# A Minibinder Against a Bacterial Glyoxalase

The starting design is a 76-residue minibinder that rests its first two helices against a bacterial glyoxalase.

Target sequence: MTRIEHANITVPDLEAATAFLAVVAPDFVVRHEDRSSQGYRWRHVGNAQCYFALQEPQPGSEAAPALGRYAGVGVNHFGLEVSGLEAMMRRLDAEGYARSYPVQREPGRLRAYFYDRAGFEWELIEYSTDDPAQRYRYDS

Starting design: SKVDKVITYLIKIFPRVKKAFEEGDEEELKAIRKAYKKTLEYYGVTKEEAEERLKEYHEKYGEIVSDEMYEILMKI

Modelled complex:
Amino acid sequence: MTRIEHANITVPDLEAATAFLAVVAPDFVVRHEDRSSQGYRWRHVGNAQCYFALQEPQPGSEAAPALGRYAGVGVNHFGLEVSGLEAMMRRLDAEGYARSYPVQREPGRLRAYFYDRAGFEWELIEYSTDDPAQRYRYDS
Amino acid sequence: SKVDKVITYLIKIFPRVKKAFEEGDEEELKAIRKAYKKTLEYYGVTKEEAEERLKEYHEKYGEIVSDEMYEILMKI
Repeated sequence: MTRIEHANITVPDLEAATAFLAVVAPDFVVRHEDRSSQGYRWRHVGNAQCYFALQEPQPGSEAAPALGRYAGVGVNHFGLEVSGLEAMMRRLDAEGYARSYPVQREPGRLRAYFYDRAGFEWELIEYSTDDPAQRYRYDS
Repeated sequence: SKVDKVITYLIKIFPRVKKAFEEGDEEELKAIRKAYKKTLEYYGVTKEEAEERLKEYHEKYGEIVSDEMYEILMKI
């Protein structure tokens, strides 16, 4: 069955993304990391099913300011399915992570949006059921 | 640099900061200020250093840090 096995993404700060994932995806581990021949570090962070292939910006681009979402077309964010999202939100709030969008309380699901320490946006989703027919309801 | 990572953070969170000010959402502004303080601590950057660098971005890269962005981000 086809699934998203990984996403390769350049993040503003590799450590900030890793630290955020450690809070929201406790089953994710750093599986491998290295430095490319071009100088940027990369890191695979995931579980047995899927992973993020995180990488730093190219070394030459480190002198340029990071551009905001205004810079162009691209991926907006990634959604991670999690358990215990209410408690996780309280933990993230207590640790001083800012929300990027108000929490969405919808029939059958809860969605939360946070910036990591470098401003990269992550979406967290918890569903109230495992039934595929009930998880993806659009009749709210 | 560390201070540039803080500037990246500020640019990225700007839409949320603007919305919070426009709505007078004091609880959200409190959360934003807490998160900014924690981010400064994470990178070892003082607020003064971040504000000085933001001013430089505004002066040199006005299309990245606009007049509106600069004005609003300086209110945090």

On binder helix 1, K5 forms a salt bridge with target D13, T8 meets target P12, and Y9 lies against target R117 and A118. Binder K12, I13 and R16 gather around target Y115. On helix 2, K34 and A35 face the target stretch from D93 to A98, while Y42 touches target A16 and R117.

Every statement about binding here, like every structure, comes from prediction rather than measurement. Each candidate makes one replacement in the reference, the best binder design so far, and is compared with it.

## 1. I11R

With I11R, predicted affinity falls sharply. The helix 1 isoleucine only grazes target A66, yet the arginine candidate cannot be placed reliably on the target. So faint a contact does not explain the loss.

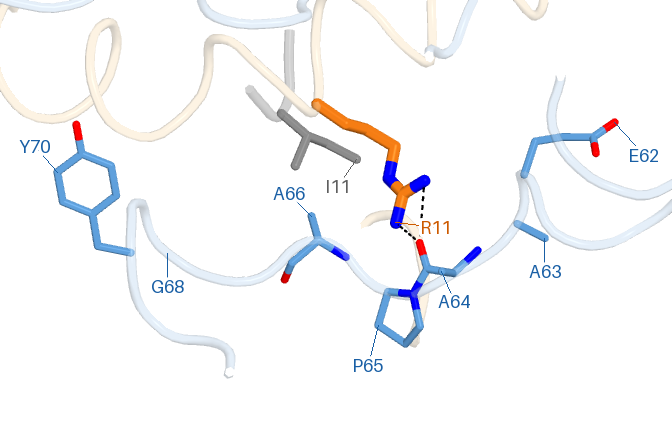
I11R near target E62, P65 and A66, with the old side chain gray, the new one orange and target residues blue. Only one of the repeated predictions is pictured each time, with dashes for its possible hydrogen bonds; the text goes by what most predictions agree on, which may be fewer bonds.

## 2. K12N

K12N improves predicted binding and becomes the reference. A backbone hydrogen bond with target Y115 gives way to a bond from asparagine to the backbone of target A118, while contact with target G119 persists. The benefit may come from shedding a long, positive side chain rather than from the new bond itself.

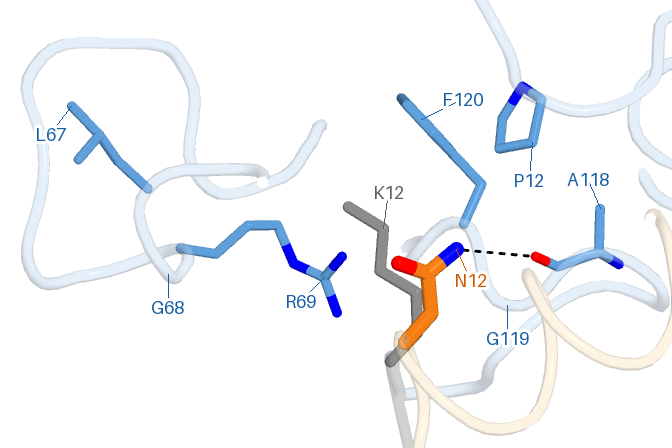
K12N beside target A118, G119 and F120.

## 3. R16K

The R16K candidate underperforms in silico. Lysine keeps both the positive charge and the helix 1 contacts with target S100 and Y115, although binder A35 loses touch with target Y97. The local contacts offer no clear cause.

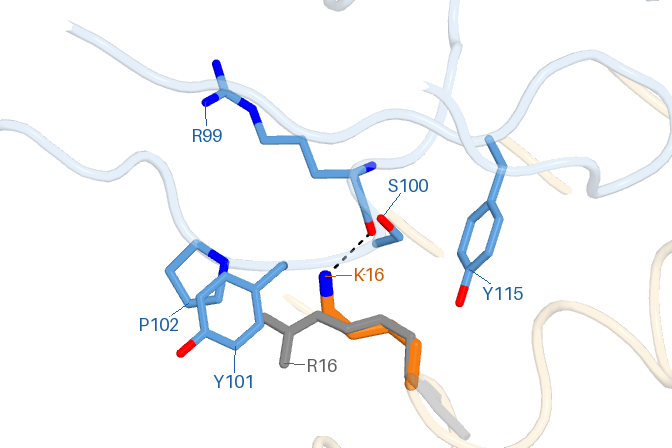
R16K with target S100, Y101 and Y115.

## 4. I13Y

Predicted binding is greatly reduced by I13Y. Isoleucine on helix 1 sits against target Y115, whereas tyrosine leaves the binder without a dependable pose. The larger ring and its polar hydroxyl probably fit poorly where a compact hydrocarbon sat.

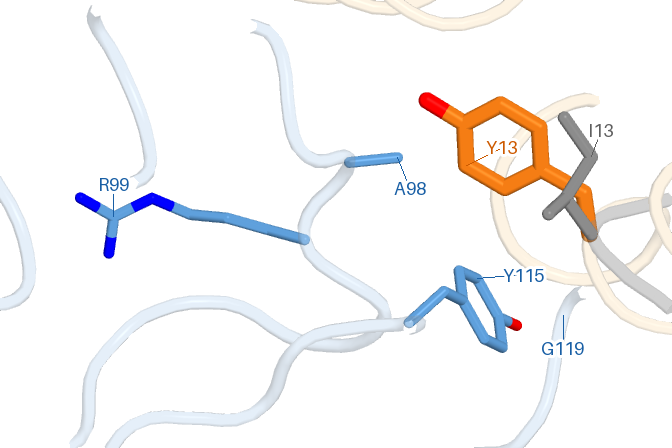
I13Y among target A98, Y115 and G119.

## 5. I13E

With I13E, the modelled interface deteriorates severely. The isoleucine contact with target Y115 again gives way to an uncertain placement. Burying a carboxylate is costly, which suggests that this site needs nonpolar character as well as the proper size.

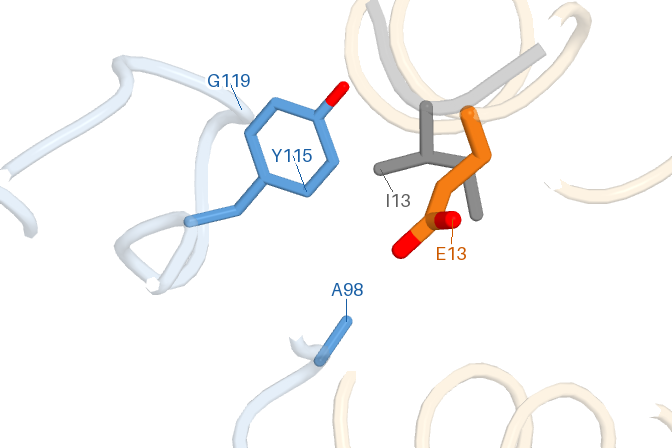
I13E facing target A98, Y115 and G119.

## 6. K5N

Predicted affinity falls steeply with K5N. In the reference, this helix 1 lysine forms a salt bridge with target D13 and a hydrogen bond to the backbone of target P12. Asparagine yields no reliable complex, plausibly because it lacks both the charge and the reach.

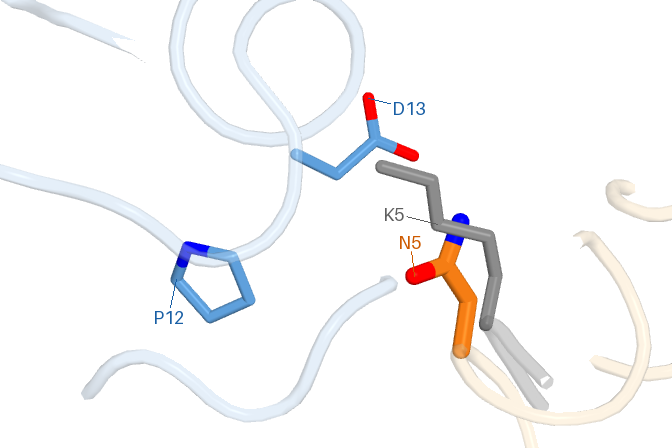
K5N next to target P12 and D13.

## 7. K38I

K38I underperforms by a wide margin in silico. The helix 2 lysine rests on target G96, whereas isoleucine only brushes target E95, G96 and R117. Binder K34 and A35 also lose their packing against target G96 and Y97, respectively. A flexible, positive side chain may help seat the helix here.

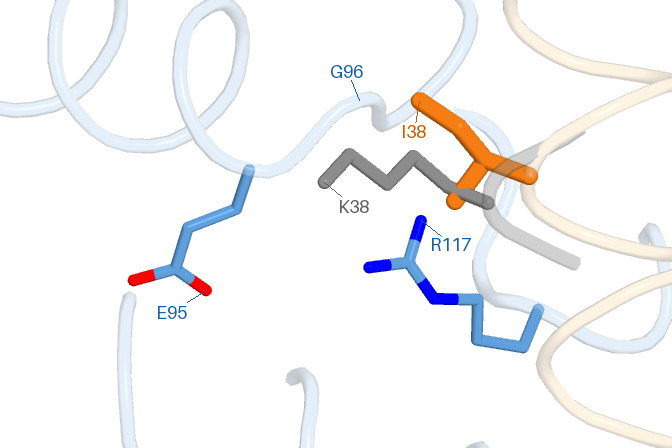
K38I near target E95, G96 and R117.

## 8. N12E

N12E leaves predicted binding essentially unchanged, so the reference keeps asparagine. Glutamate still touches target G119 but gives up the hydrogen bond to the backbone of target A118. That bond therefore appears dispensable.

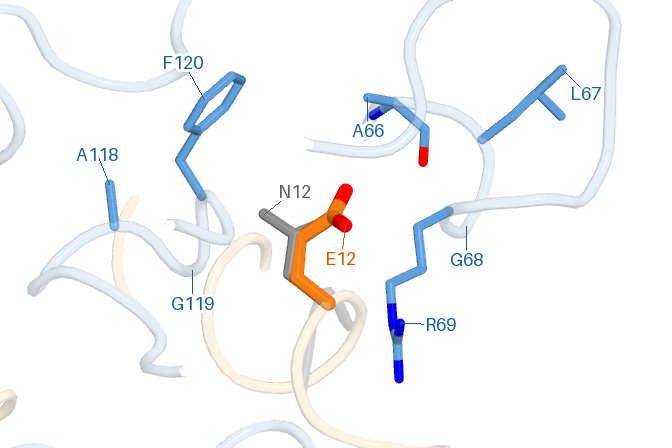
N12E alongside target A118, G119 and F120.

## 9. Y42S

Under Y42S, predicted binding is strongly reduced. Tyrosine on helix 2 leans against target R117, and with serine no convincing pose emerges. The likely loss is the broad ring surface, which can cover an arginine side chain as serine cannot.

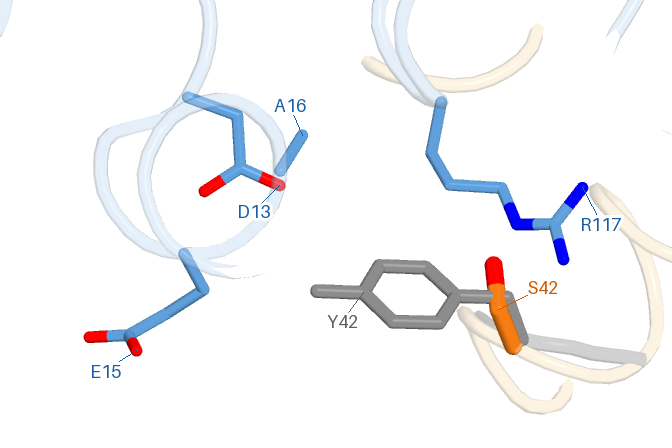
Y42S with target D13, E15, A16 and R117.

## 10. K34M

The K34M candidate performs about as well as the reference in silico and is not carried forward. Lysine on helix 2 bonds to the backbone of target D93 and lies against target G96, which methionine merely skims. These lysine contacts seem to add little net benefit.

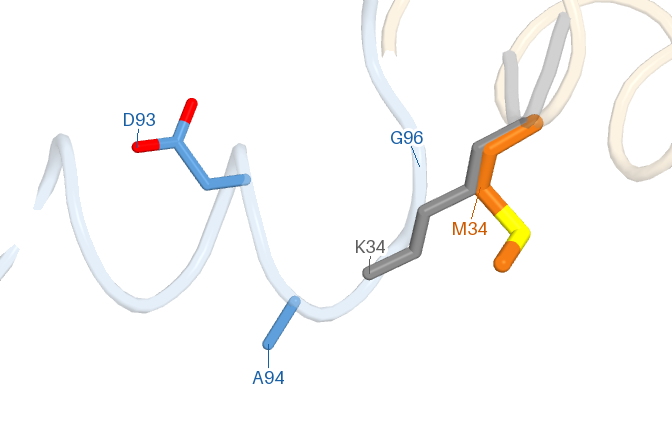
K34M beside target D93, A94 and G96.

## 11. I32M

Predicted affinity rises with I32M, which joins K12N in the reference. The helix 2 isoleucine has no consistent target contact, while methionine just reaches target A98. Its longer, flexible chain may fill space at the rim, though so light a touch hardly explains the gain.

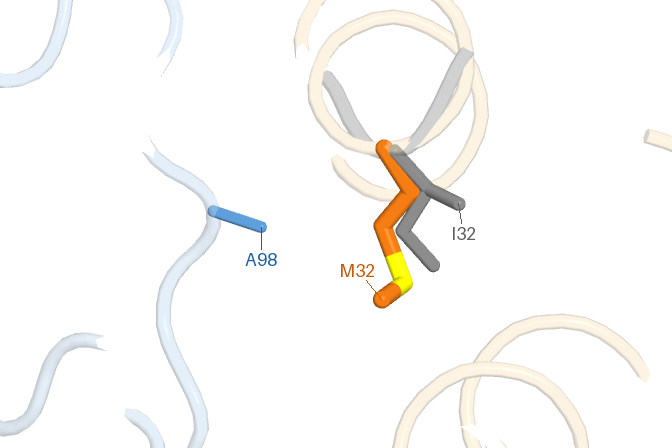
I32M near target A98.

## 12. K38D

The modelled interface deteriorates markedly with K38D. Lysine in this reference lightly touches target E95, G96 and R117. Aspartate settles on target G96, but binder K34 loses its contacts with target D93 and G96, and binder A35 parts from target Y97. As with isoleucine, removing the long cation seems to unsettle the neighbors.

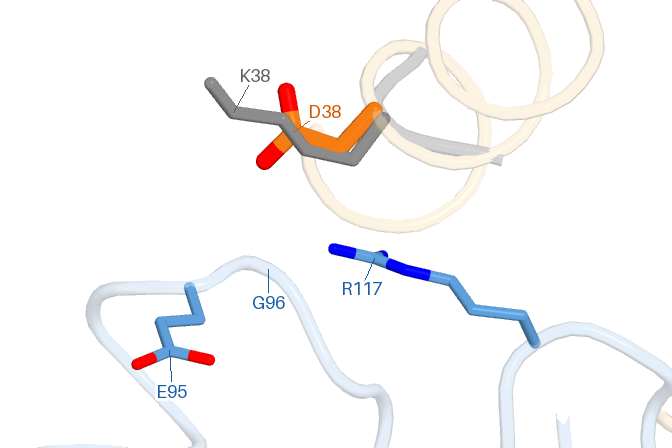
K38D among target E95, G96 and R117.

## 13. Y42D

Y42D greatly reduces predicted binding. Ring packing against target A16 and R117 is exchanged for a salt bridge with that arginine, whose backbone also gains a hydrogen bond from binder T39. Meanwhile, binder K5 loses its bond to target P12 and its packing against target D13. The new charge pair apparently cannot substitute for the ring.

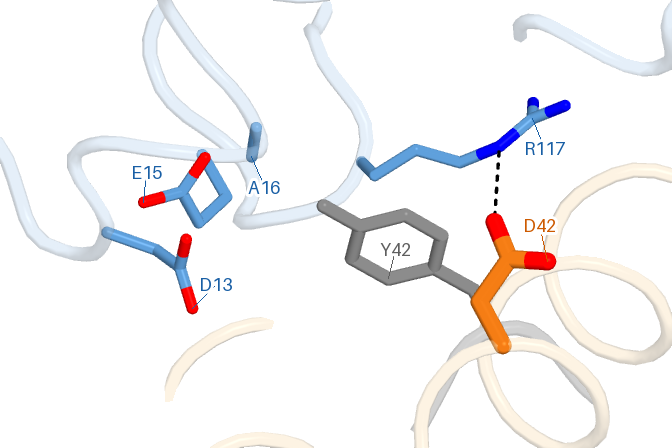
Y42D facing target D13, E15, A16 and R117.

## 14. T8W

With T8W, predicted affinity falls. Tryptophan keeps the helix 1 contact with target P12 and adds target A63. Binder K60 and Y61 engage target E62, and binder Y43 meets target R117. However, binder Y9, N12 and A35 lose interactions with target G119, A118 and Y97, respectively. The bulky ring may gain peripheral contacts at the expense of the central fit.

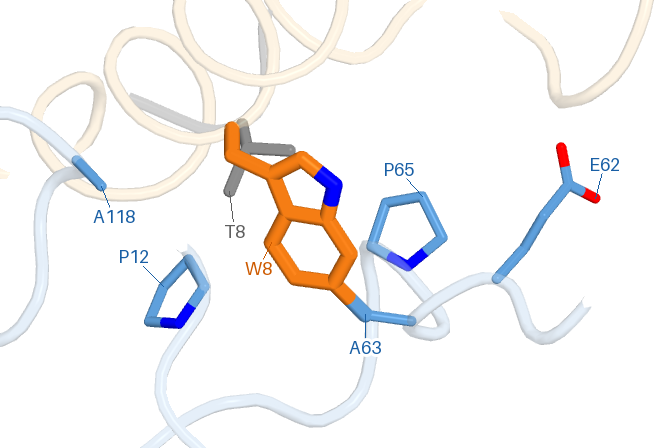
T8W near target P12, E62 and A63.

## 15. A35K

A35K underperforms heavily in silico. Lysine retains alanine's contacts with target Y97 and A98, adding a salt bridge to target D93, packing against target G96 and a bond to the backbone of target Y97. Binder Y43 also reaches target R117. Yet binder K34 loses its bonds to the target backbone at D93 and A94, and binder Y9 leaves target G119. A small residue probably lets helix 2 sit closer.

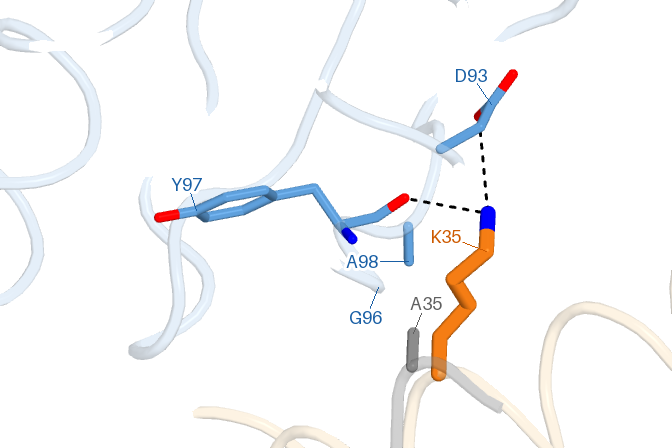
A35K with target D93, G96, Y97 and A98.

## 16. R16E

Predicted affinity holds roughly steady with R16E, and arginine stays in the reference. Glutamate touches target S100 and Y115 just as arginine does. Positive charge thus seems unnecessary here, which leaves the earlier loss with lysine unexplained.

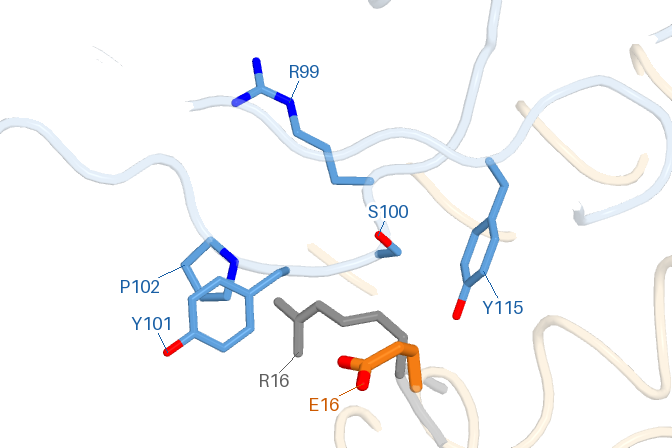
R16E beside target S100, Y101 and Y115.

## 17. Y42F

The modelled interface improves with Y42F, and this candidate becomes the reference. Phenylalanine keeps the contacts with target A16 and R117 and extends to target E15 and A19, while binder T39 and Y43 close in on target R117. Removing the hydroxyl probably lets the ring nestle against the alanines of the target helix.

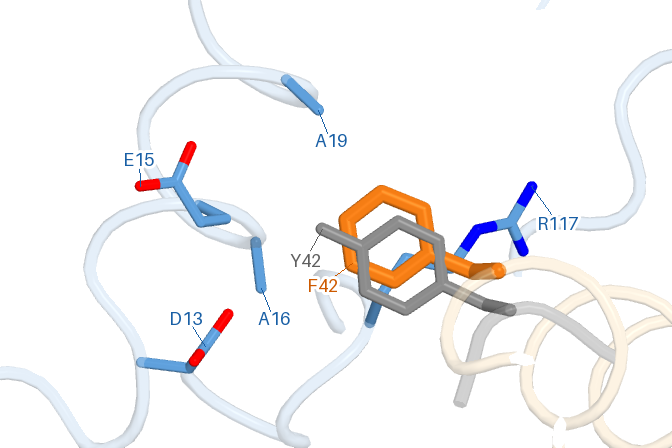
Y42F among target E15, A16, A19 and R117.

## 18. T39W

Predicted binding is sharply reduced by T39W. Threonine on helix 2 touches target R117; tryptophan also reaches target Y97, and the binder shifts. Binder Y9 trades its packing against target R117, A118 and G119 for a bond to the backbone of target G96. Binder S1 gains a backbone hydrogen bond to target E62, but binder D4 brings a like charge near that glutamate. The large ring seems to lever the binder out of its seat.

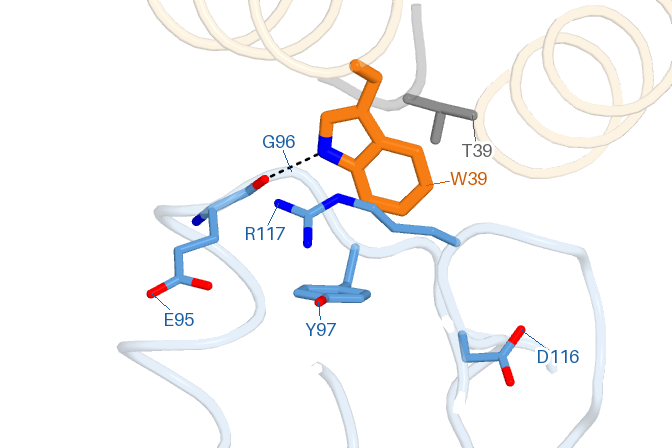
T39W near target G96, Y97 and R117.

## What the target asks of a binder

The best design overall carries K12N, I32M and Y42F. It far outperforms the start in silico, and its interface is predicted with confidence.

Final design: SKVDKVITYLINIFPRVKKAFEEGDEEELKAMRKAYKKTLEFYGVTKEEAEERLKEYHEKYGEIVSDEMYEILMKI

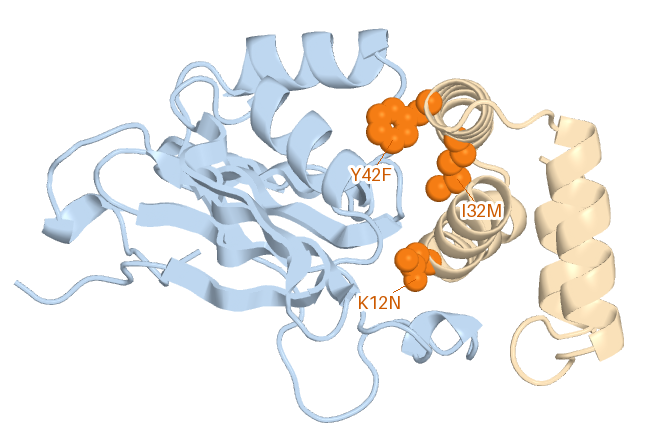
The final complex, with the target pale blue, the binder pale orange and the side chains that differ from the start as orange spheres.

On binder helix 1, the predictions favor a long, positive side chain at position 5 to pair with target D13, and a compact hydrophobic one at position 13 against target Y115. Position 12 does better with asparagine or glutamate than with lysine, and position 16 accepts arginine or glutamate more readily than lysine. Binder Y9 spans target R117 to G119 and loses contacts in several weaker candidates, although no replacement tests it directly.

On binder helix 2, they favor an aromatic ring at position 42, preferably phenylalanine, against target A16, A19 and R117. They also favor lysine at position 38, methionine at 32, and the small alanine and threonine at 35 and 39. Position 34 tolerates methionine in place of lysine.

The predictions argue against adding bulk at binder positions 8, 13, 35 and 39, placing acidic residues at 13, 38 and 42, and giving up the lysines at 5 and 38. A close fit of both helices appears to matter more than an added salt bridge or hydrogen bond.